A phenylalanine on a loop near the start of the target chain marked one end of this binding site, and both helices of an 86-residue minibinder leaned against it. The target was an SMI1/KNR4 family protein from Bacillota, or possibly one domain of it. All structures and binding effects here were computed, and none were measured.

The target sequence: MWKLKILDLNKDSLFAKLNPPATETQIYKVSSTLKVEIPDELESLLKEVNGDGATFLSTEQIIRDNLFLRELEDFMPLDVFLFFAENGCGDYFGYSIRKNGEIDNNIFMWDHESDSRKWVAQGLDQFIERRKSEEI

The starting binder: SREEEERLERQLERLEAEFRRAMERLDDRFRREMENLERNPSGGRRQRRRLAIFQYEYQTSRVESTYEEAYRRIMSELEEVRRRNR

Predicted structure:
């Protein structure tokens, strides 16, 4: 259950706030606006918690931030990711998007200062565990 | 009860102090990032400036929204307790 894992991840945070579940319309707006298929596990997480005010972006934030990052020049292309989380230091976490638009649950961190793209997890379970242990 | 009222008042003070500290950290980070961009004229300075401003505005808005919601919740409870104590 994603909600319980997010509560545990944020147990010491005063600013974390688990938003109500995303609606089907909110989920559809992400995929239709960004032209990507949302991974089943991310859709499941958003249907339990639509952003937590800390690590995970809400559907509205996913749309806004991905559109903004995609228009930035002088970085290597950022439209190869579906960003869904952040670290609070300006860096983003995103699924890699394959050439055919499919996502295979490999999660990368984009370091906004160096423009590096580093693999950090396969799937949300591993991502949450590594965020909790502060490996990433 | 008066004890309940005092607990909520202390919660509000803690919330306000944490909000101030969070905003100070965001302001300090933004200032340092802007100063670093001015010292290091790279080919991507304009875009990195846009990103820094975007992130600062987003993060300050998030902290402000979280504070406002927590404030309303605590104040609503405090007003109910005060009404019961009259």
């Amino acid at each position: 259950m994603w909600k319980l894992k997010i509560l545990d991840l944020n147990k010491d945070s005063l600013f974390a706030k688990l938003n109500p579940p995303a609606t089907e319309t909110q989920i559809y707006k992400v995929s239709s606006t960004l032209k990507v298929e949302i991974p089943d596990e991310l859709e499941s997480l958003l249907k339990e918690v639509n952003g937590d005010g800390a690590t995970f972006l809400s559907t509205e934030q996913i749309i806004r931030d991905n559109l903004f990052l995609r228009e930035l020049e002088d970085f290597m292309p950022l439209d190869v990711f579906l960003f869904f989380a952040e670290n609070g230091c300006g860096d983003y976490f995103g699924y890699s998007i394959r050439k055919n638009g499919e996502i295979d649950n490999n999660i990368f961190m984009w370091d906004h200062e160096s423009d590096s793209r580093k693999w950090v997890a396969q799937g949300l379970d591993q991502f949450i565990e590594r965020r909790k242990s502060e490996e990433i | 009860s008066r004890e309940e009222e005092e607990r909520l008042e202390r919660q509000l003070e803690r919330l306000e102090a944490e909000f101030r500290r969070a905003m100070e950290r965001l302001d300090d980070r933004f200032r340092r990032e802007m100063e670093n961009l001015e010292r290091n004229p790279s080919g991507g300075r304009r875009q990195r400036r846009r990103l820094a401003i975007f992130q600062y505005e987003y993060q300050t808005s998030r902290v402000e929204s979280t504070y406002e919601e927590a404030y309303r919740r605590i104040m609503s409870e405090l007003e109910e307790v005060r009404r019961r104590n009259r």

Each round made one swap in the template, the best design so far.

## Round 1: A22R

The binder's A22, on helix 1, rested against that phenylalanine, the target's F15. Swapping it for arginine left predicted binding essentially unchanged. The longer side chain kept the F15 contact, suggesting room to spare here. Alanine stayed.

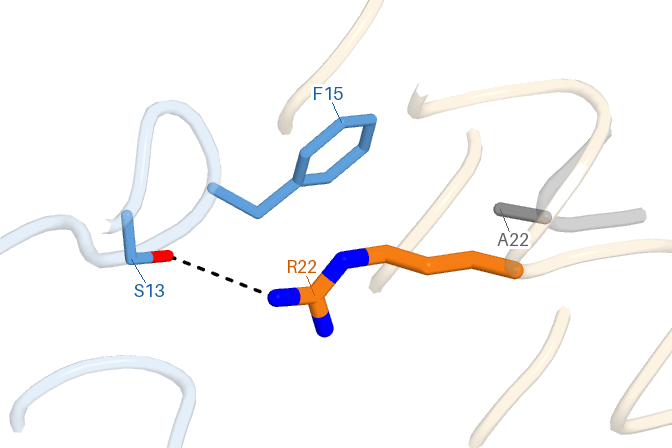
A22R beside target S13 and F15, with the old side chain gray, the new one orange and target residues blue. Throughout, dashed lines are the polar contacts of just the one model drawn; the text goes by what most predictions agree on, which may be fewer bonds.

## Round 2: R48K

On binder helix 2, R48 lay against the target's F75 and hydrogen-bonded to the backbone of H112 and E113. The calculation had no real preference between it and lysine. K48 kept the F75 contact and the E113 bond, apparently enough to compensate. The swap was not kept.

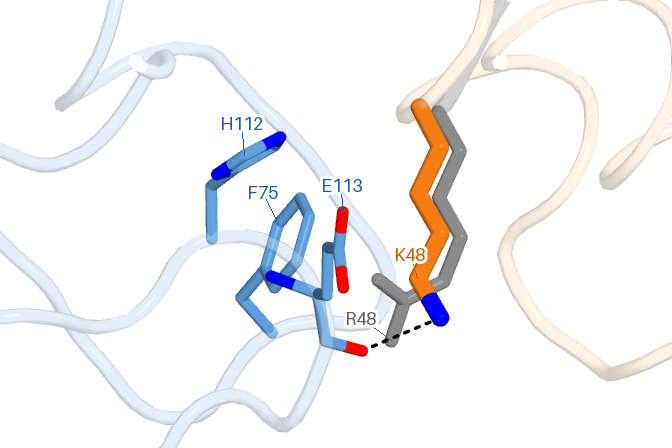
R48K near target F75, H112 and E113.

## Round 3: R48M

Methionine came next in place of R48, the binder's link to target F75, H112 and E113. This swap was expected to hurt, and the binder could not be placed reliably. Methionine is long but neither carries a charge nor donates side-chain hydrogen bonds, which may explain the loss. R48 remained.

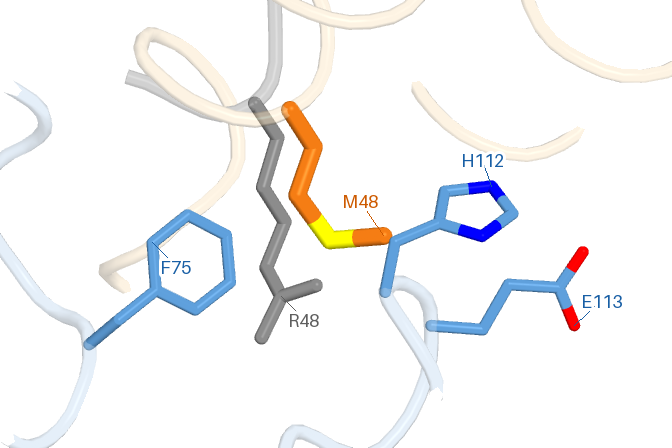
R48M with target F75, H112 and E113.

## Round 4: E69D

The binder's E69, on helix 2, lay along the target's K17 and formed a salt bridge with it. Shortening it to aspartate had no appreciable predicted effect. The packing went but the bridge survived, so either acid seemed adequate. The template kept glutamate.

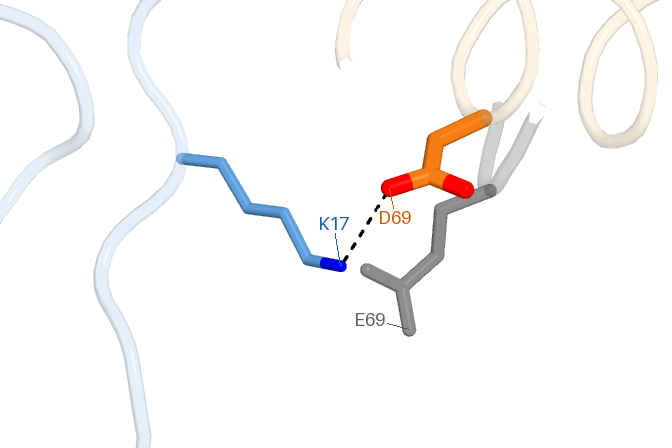
E69D next to target K17.

## Round 5: Y58R

Midway along helix 2, the binder's Y58 touched target Q61 and R64 and hydrogen-bonded to Q61. With arginine there, the design was expected to be a stronger binder, and it became the template. R58 formed salt bridges with target D65 and E86 and a hydrogen bond with Y92, despite sitting near the positive R64. Charge pairing may have contributed, but so may simply removing the bulky ring.

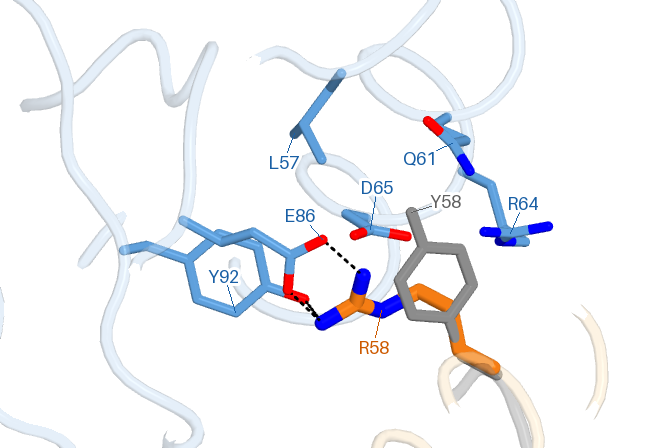
Y58R among target L57, Q61, R64, D65, E86 and Y92.

## Round 6: Q47K

Lysine replaced the binder's Q47, which touched the target's E73 and hydrogen-bonded to its backbone. The predicted effect was strongly negative, and no dependable binding arrangement emerged. A positive charge might seem to suit this acidic stretch, and the contacts did not explain the result. Glutamine stayed.

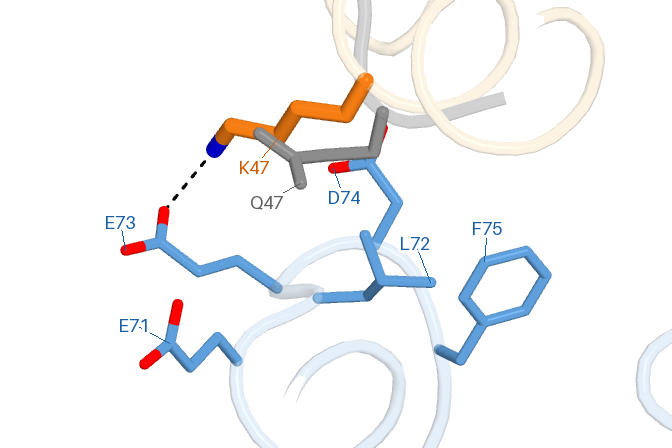
Q47K beside target E71, L72, E73, D74 and F75.

## Round 7: R58V

The binder's R58, which reached target R64, D65, E86 and Y92, was swapped for valine. Predicted binding held about level. V58 touched only R64, while elsewhere binder L15 met target F15 and binder R29 bonded to the C89 backbone. The salt bridges appeared dispensable, pointing to tyrosine's removal as the likelier source of the earlier gain. Arginine was retained.

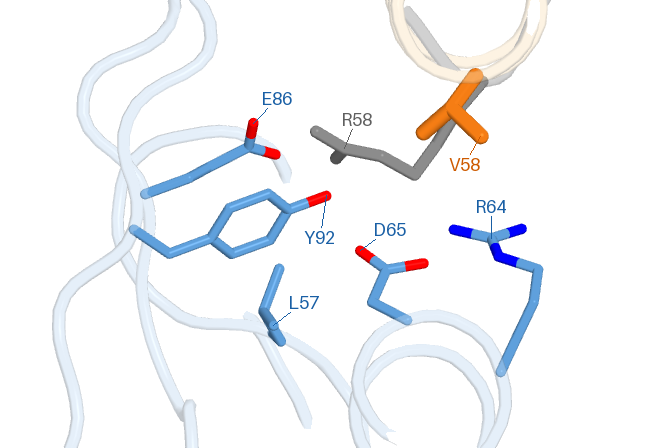
R58V with target L57, R64, D65, E86 and Y92.

## Round 8: R58Q

Glutamine was then tried for R58 and its links to target D65, E86 and Y92. The calculation neither favored nor disfavored it. Q58 lay against target R64 and hydrogen-bonded to it, perhaps trading the salt bridges for relief from a like charge. The template was unchanged.

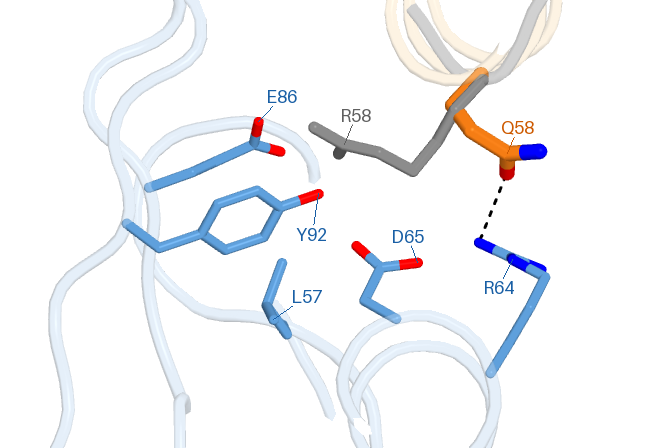
R58Q amid target L57, R64, D65, E86 and Y92.

## Round 9: E33Q

On helix 1, the binder's E33 hydrogen-bonded to target H112 while sitting near the similarly negative E113. Changing it to glutamine was predicted to diminish binding, so E33 stayed. Q33 kept the hydrogen bond and removed the like-charge pairing, leaving no obvious culprit. Possibly a charged carboxylate made the better partner for histidine.

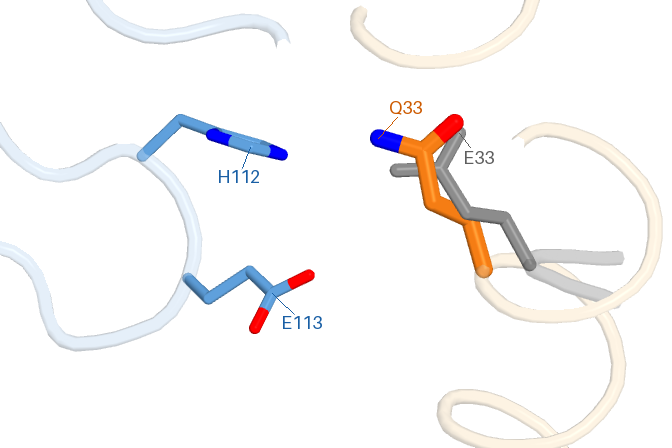
E33Q facing target H112 and E113.

## Round 10: R58K

Lysine took the place of binder R58, between target R64, D65, E86 and Y92. It was expected to bind about as well. K58 reproduced arginine's salt bridges and hydrogen bond, consistent with a position that accepted several kinds of side chain. The swap was not carried forward.

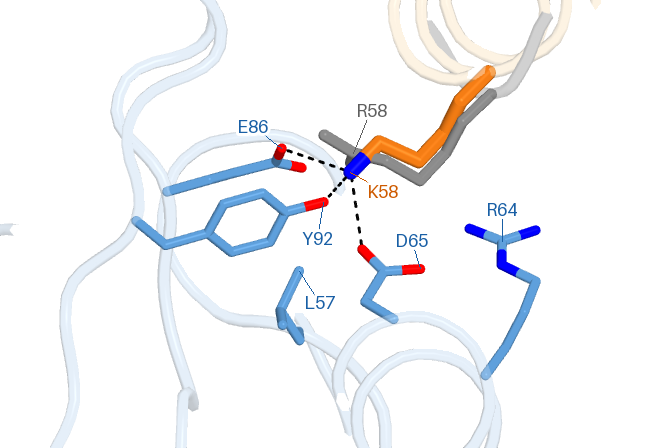
R58K near target L57, R64, D65, E86 and Y92.

## Round 11: Q59H

The binder's Q59, on helix 2, only grazed target E86, G88, C89 and G90. Histidine made little difference to the prediction. It gained a hydrogen bond to E86, but such bonds often merely replace ones made with water. Q59 remained.

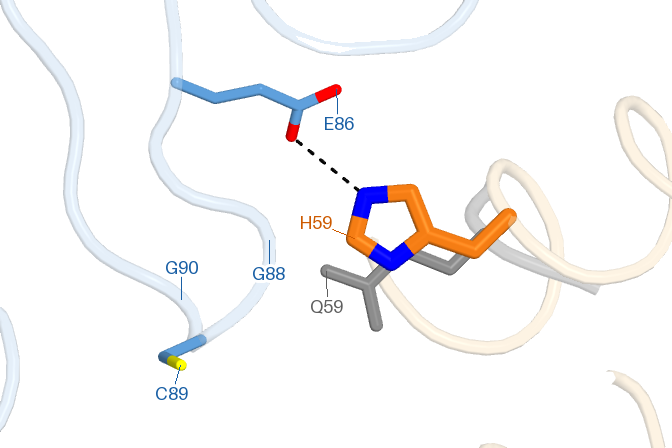
Q59H beside target E86, G88, C89 and G90.

## Round 12: R48Q

Glutamine was swapped in for binder R48, which still contacted target F75 and the H112 and E113 backbone. The result was expected to be a weaker binder and was set aside. Q48 merely brushed E113. With lysine tolerated and methionine disfavored, this position seemed to need both reach and positive charge.

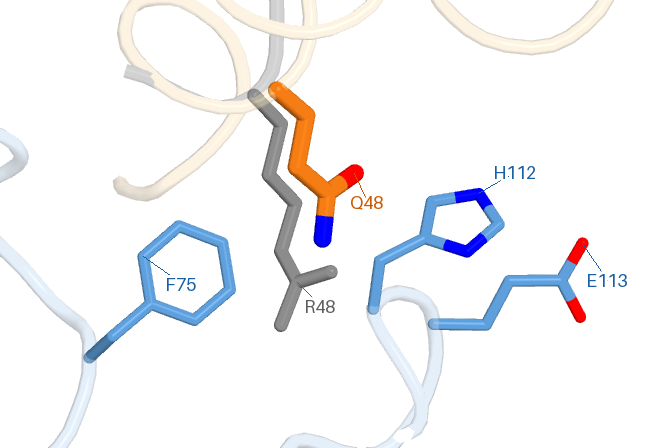
R48Q with target F75, H112 and E113.

## Round 13: L51A

The binder's L51, on helix 2, sat against target L72, W110 and H112. Trimming it to alanine was favored by the calculation, giving a new template. A51 touched target F75 instead. Farther off, binder L15 reached target F15, binder E18 shifted from L14 to S13, and binder Q47 let go of E73. Leucine may have crowded the site, with its removal letting the helices resettle.

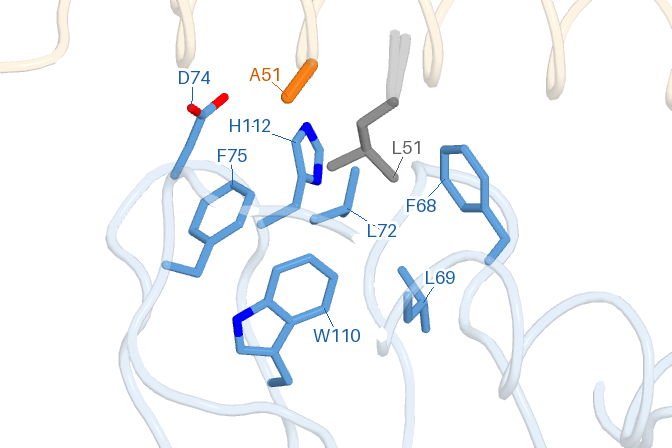
L51A among target F68, L69, L72, D74, F75, W110 and H112.

## Round 14: R62L

Leucine replaced R62, a binder residue on helix 2 that lay against target E86 and formed a salt bridge with it. The swap was expected to hurt badly, and the complex could no longer be modelled with confidence. A shorter, nonpolar side chain probably left E86 without a partner. Arginine was kept.

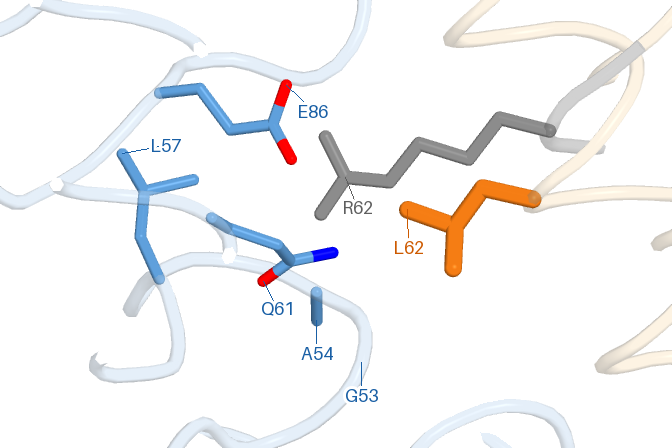
R62L near target G53, A54, L57, Q61 and E86.

## Round 15: Q55F

One helical turn from A51, the binder's Q55 touched target G90 and H112. Phenylalanine there was predicted to boost binding and joined the template. F55 kept both contacts and added W110. Nearby, binder R50 gained a salt bridge with target D74, and binder Q59 switched its hydrogen bond from E86 to the G88 backbone. The ring plausibly suited its aromatic neighbors, perhaps using space that L51 had vacated.

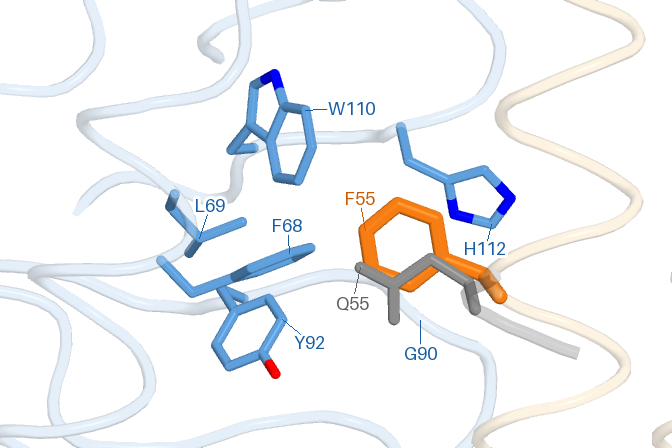
Q55F among target F68, L69, G90, Y92, W110 and H112.

## Round 16: A22R

Arginine was tried again at binder A22, which by now made only faint contact with target F15. The predicted effect was neutral. R22 leaned on F15, but binder Q11 lost touch with target L14 and binder R25 came near the positive target R131, possibly cancelling any gain. Alanine stayed.

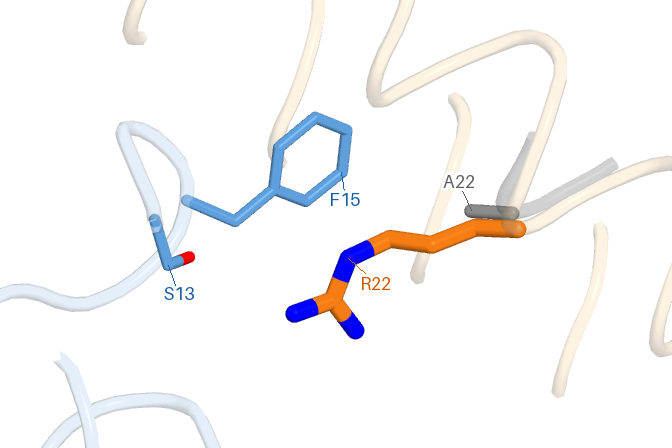
A22R beside target S13 and F15.

## Round 17: R14Q

The binder's R14, on helix 1, rested on the target's L14. Glutamine was expected neither to help nor to hurt. Q14 scarcely reached L14, suggesting that this peripheral contact contributed little. The swap was not adopted.

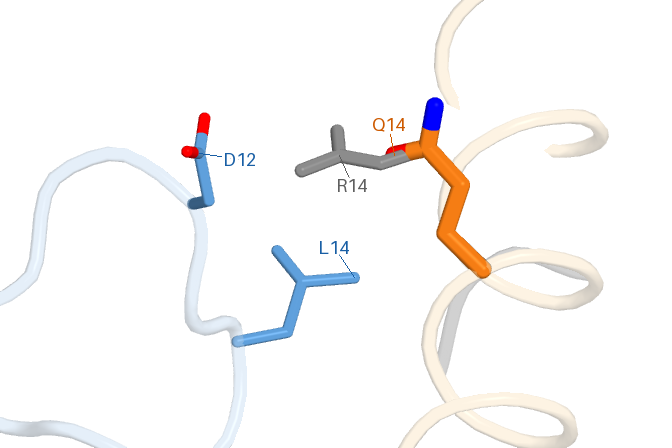
R14Q next to target D12 and L14.

## What this target wants

The best design carried Y58R, L51A and Q55F. The calculation strongly favored it over the start and modelled its interface with confidence.

Its sequence: SREEEERLERQLERLEAEFRRAMERLDDRFRREMENLERNPSGGRRQRRRAAIFFYERQTSRVESTYEEAYRRIMSELEEVRRRNR

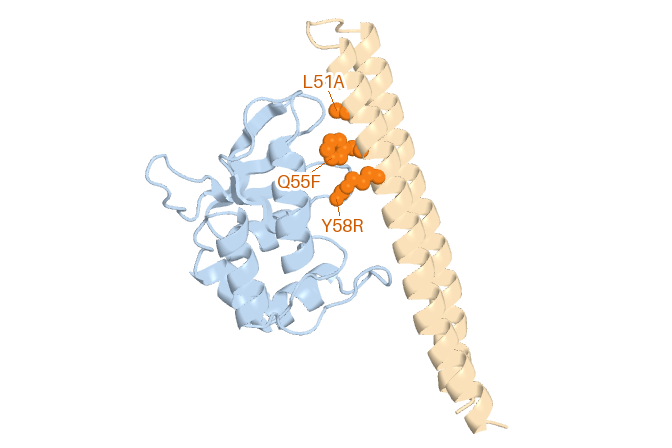
The final complex, with the target pale blue, the binder pale orange and the side chains that differ from the start as orange spheres.

The predictions favored a small side chain at binder position 51 paired with an aromatic ring at 55, facing target G90, W110 and H112. At the other end of the site, binder L15, E18, F19, V63, T66 and Y67 surrounded target F15, while binder R29 bridged to target D91, D111 and E113. Those positions were never varied, so their importance rests on the model alone.

Among the charged binder positions, the predictions favored arginine or lysine at 48, arginine at 62 opposite target E86, and glutamate at 33 beside target H112. Position 58 did about equally well with arginine, lysine, glutamine or valine, and positions 14, 22, 59 and 69 tolerated the alternatives tried.

The choices to avoid, by the same predictions, were tyrosine at 58, leucine at 51, methionine or glutamine at 48, glutamine at 33 and, above all, lysine in place of Q47 or leucine in place of R62.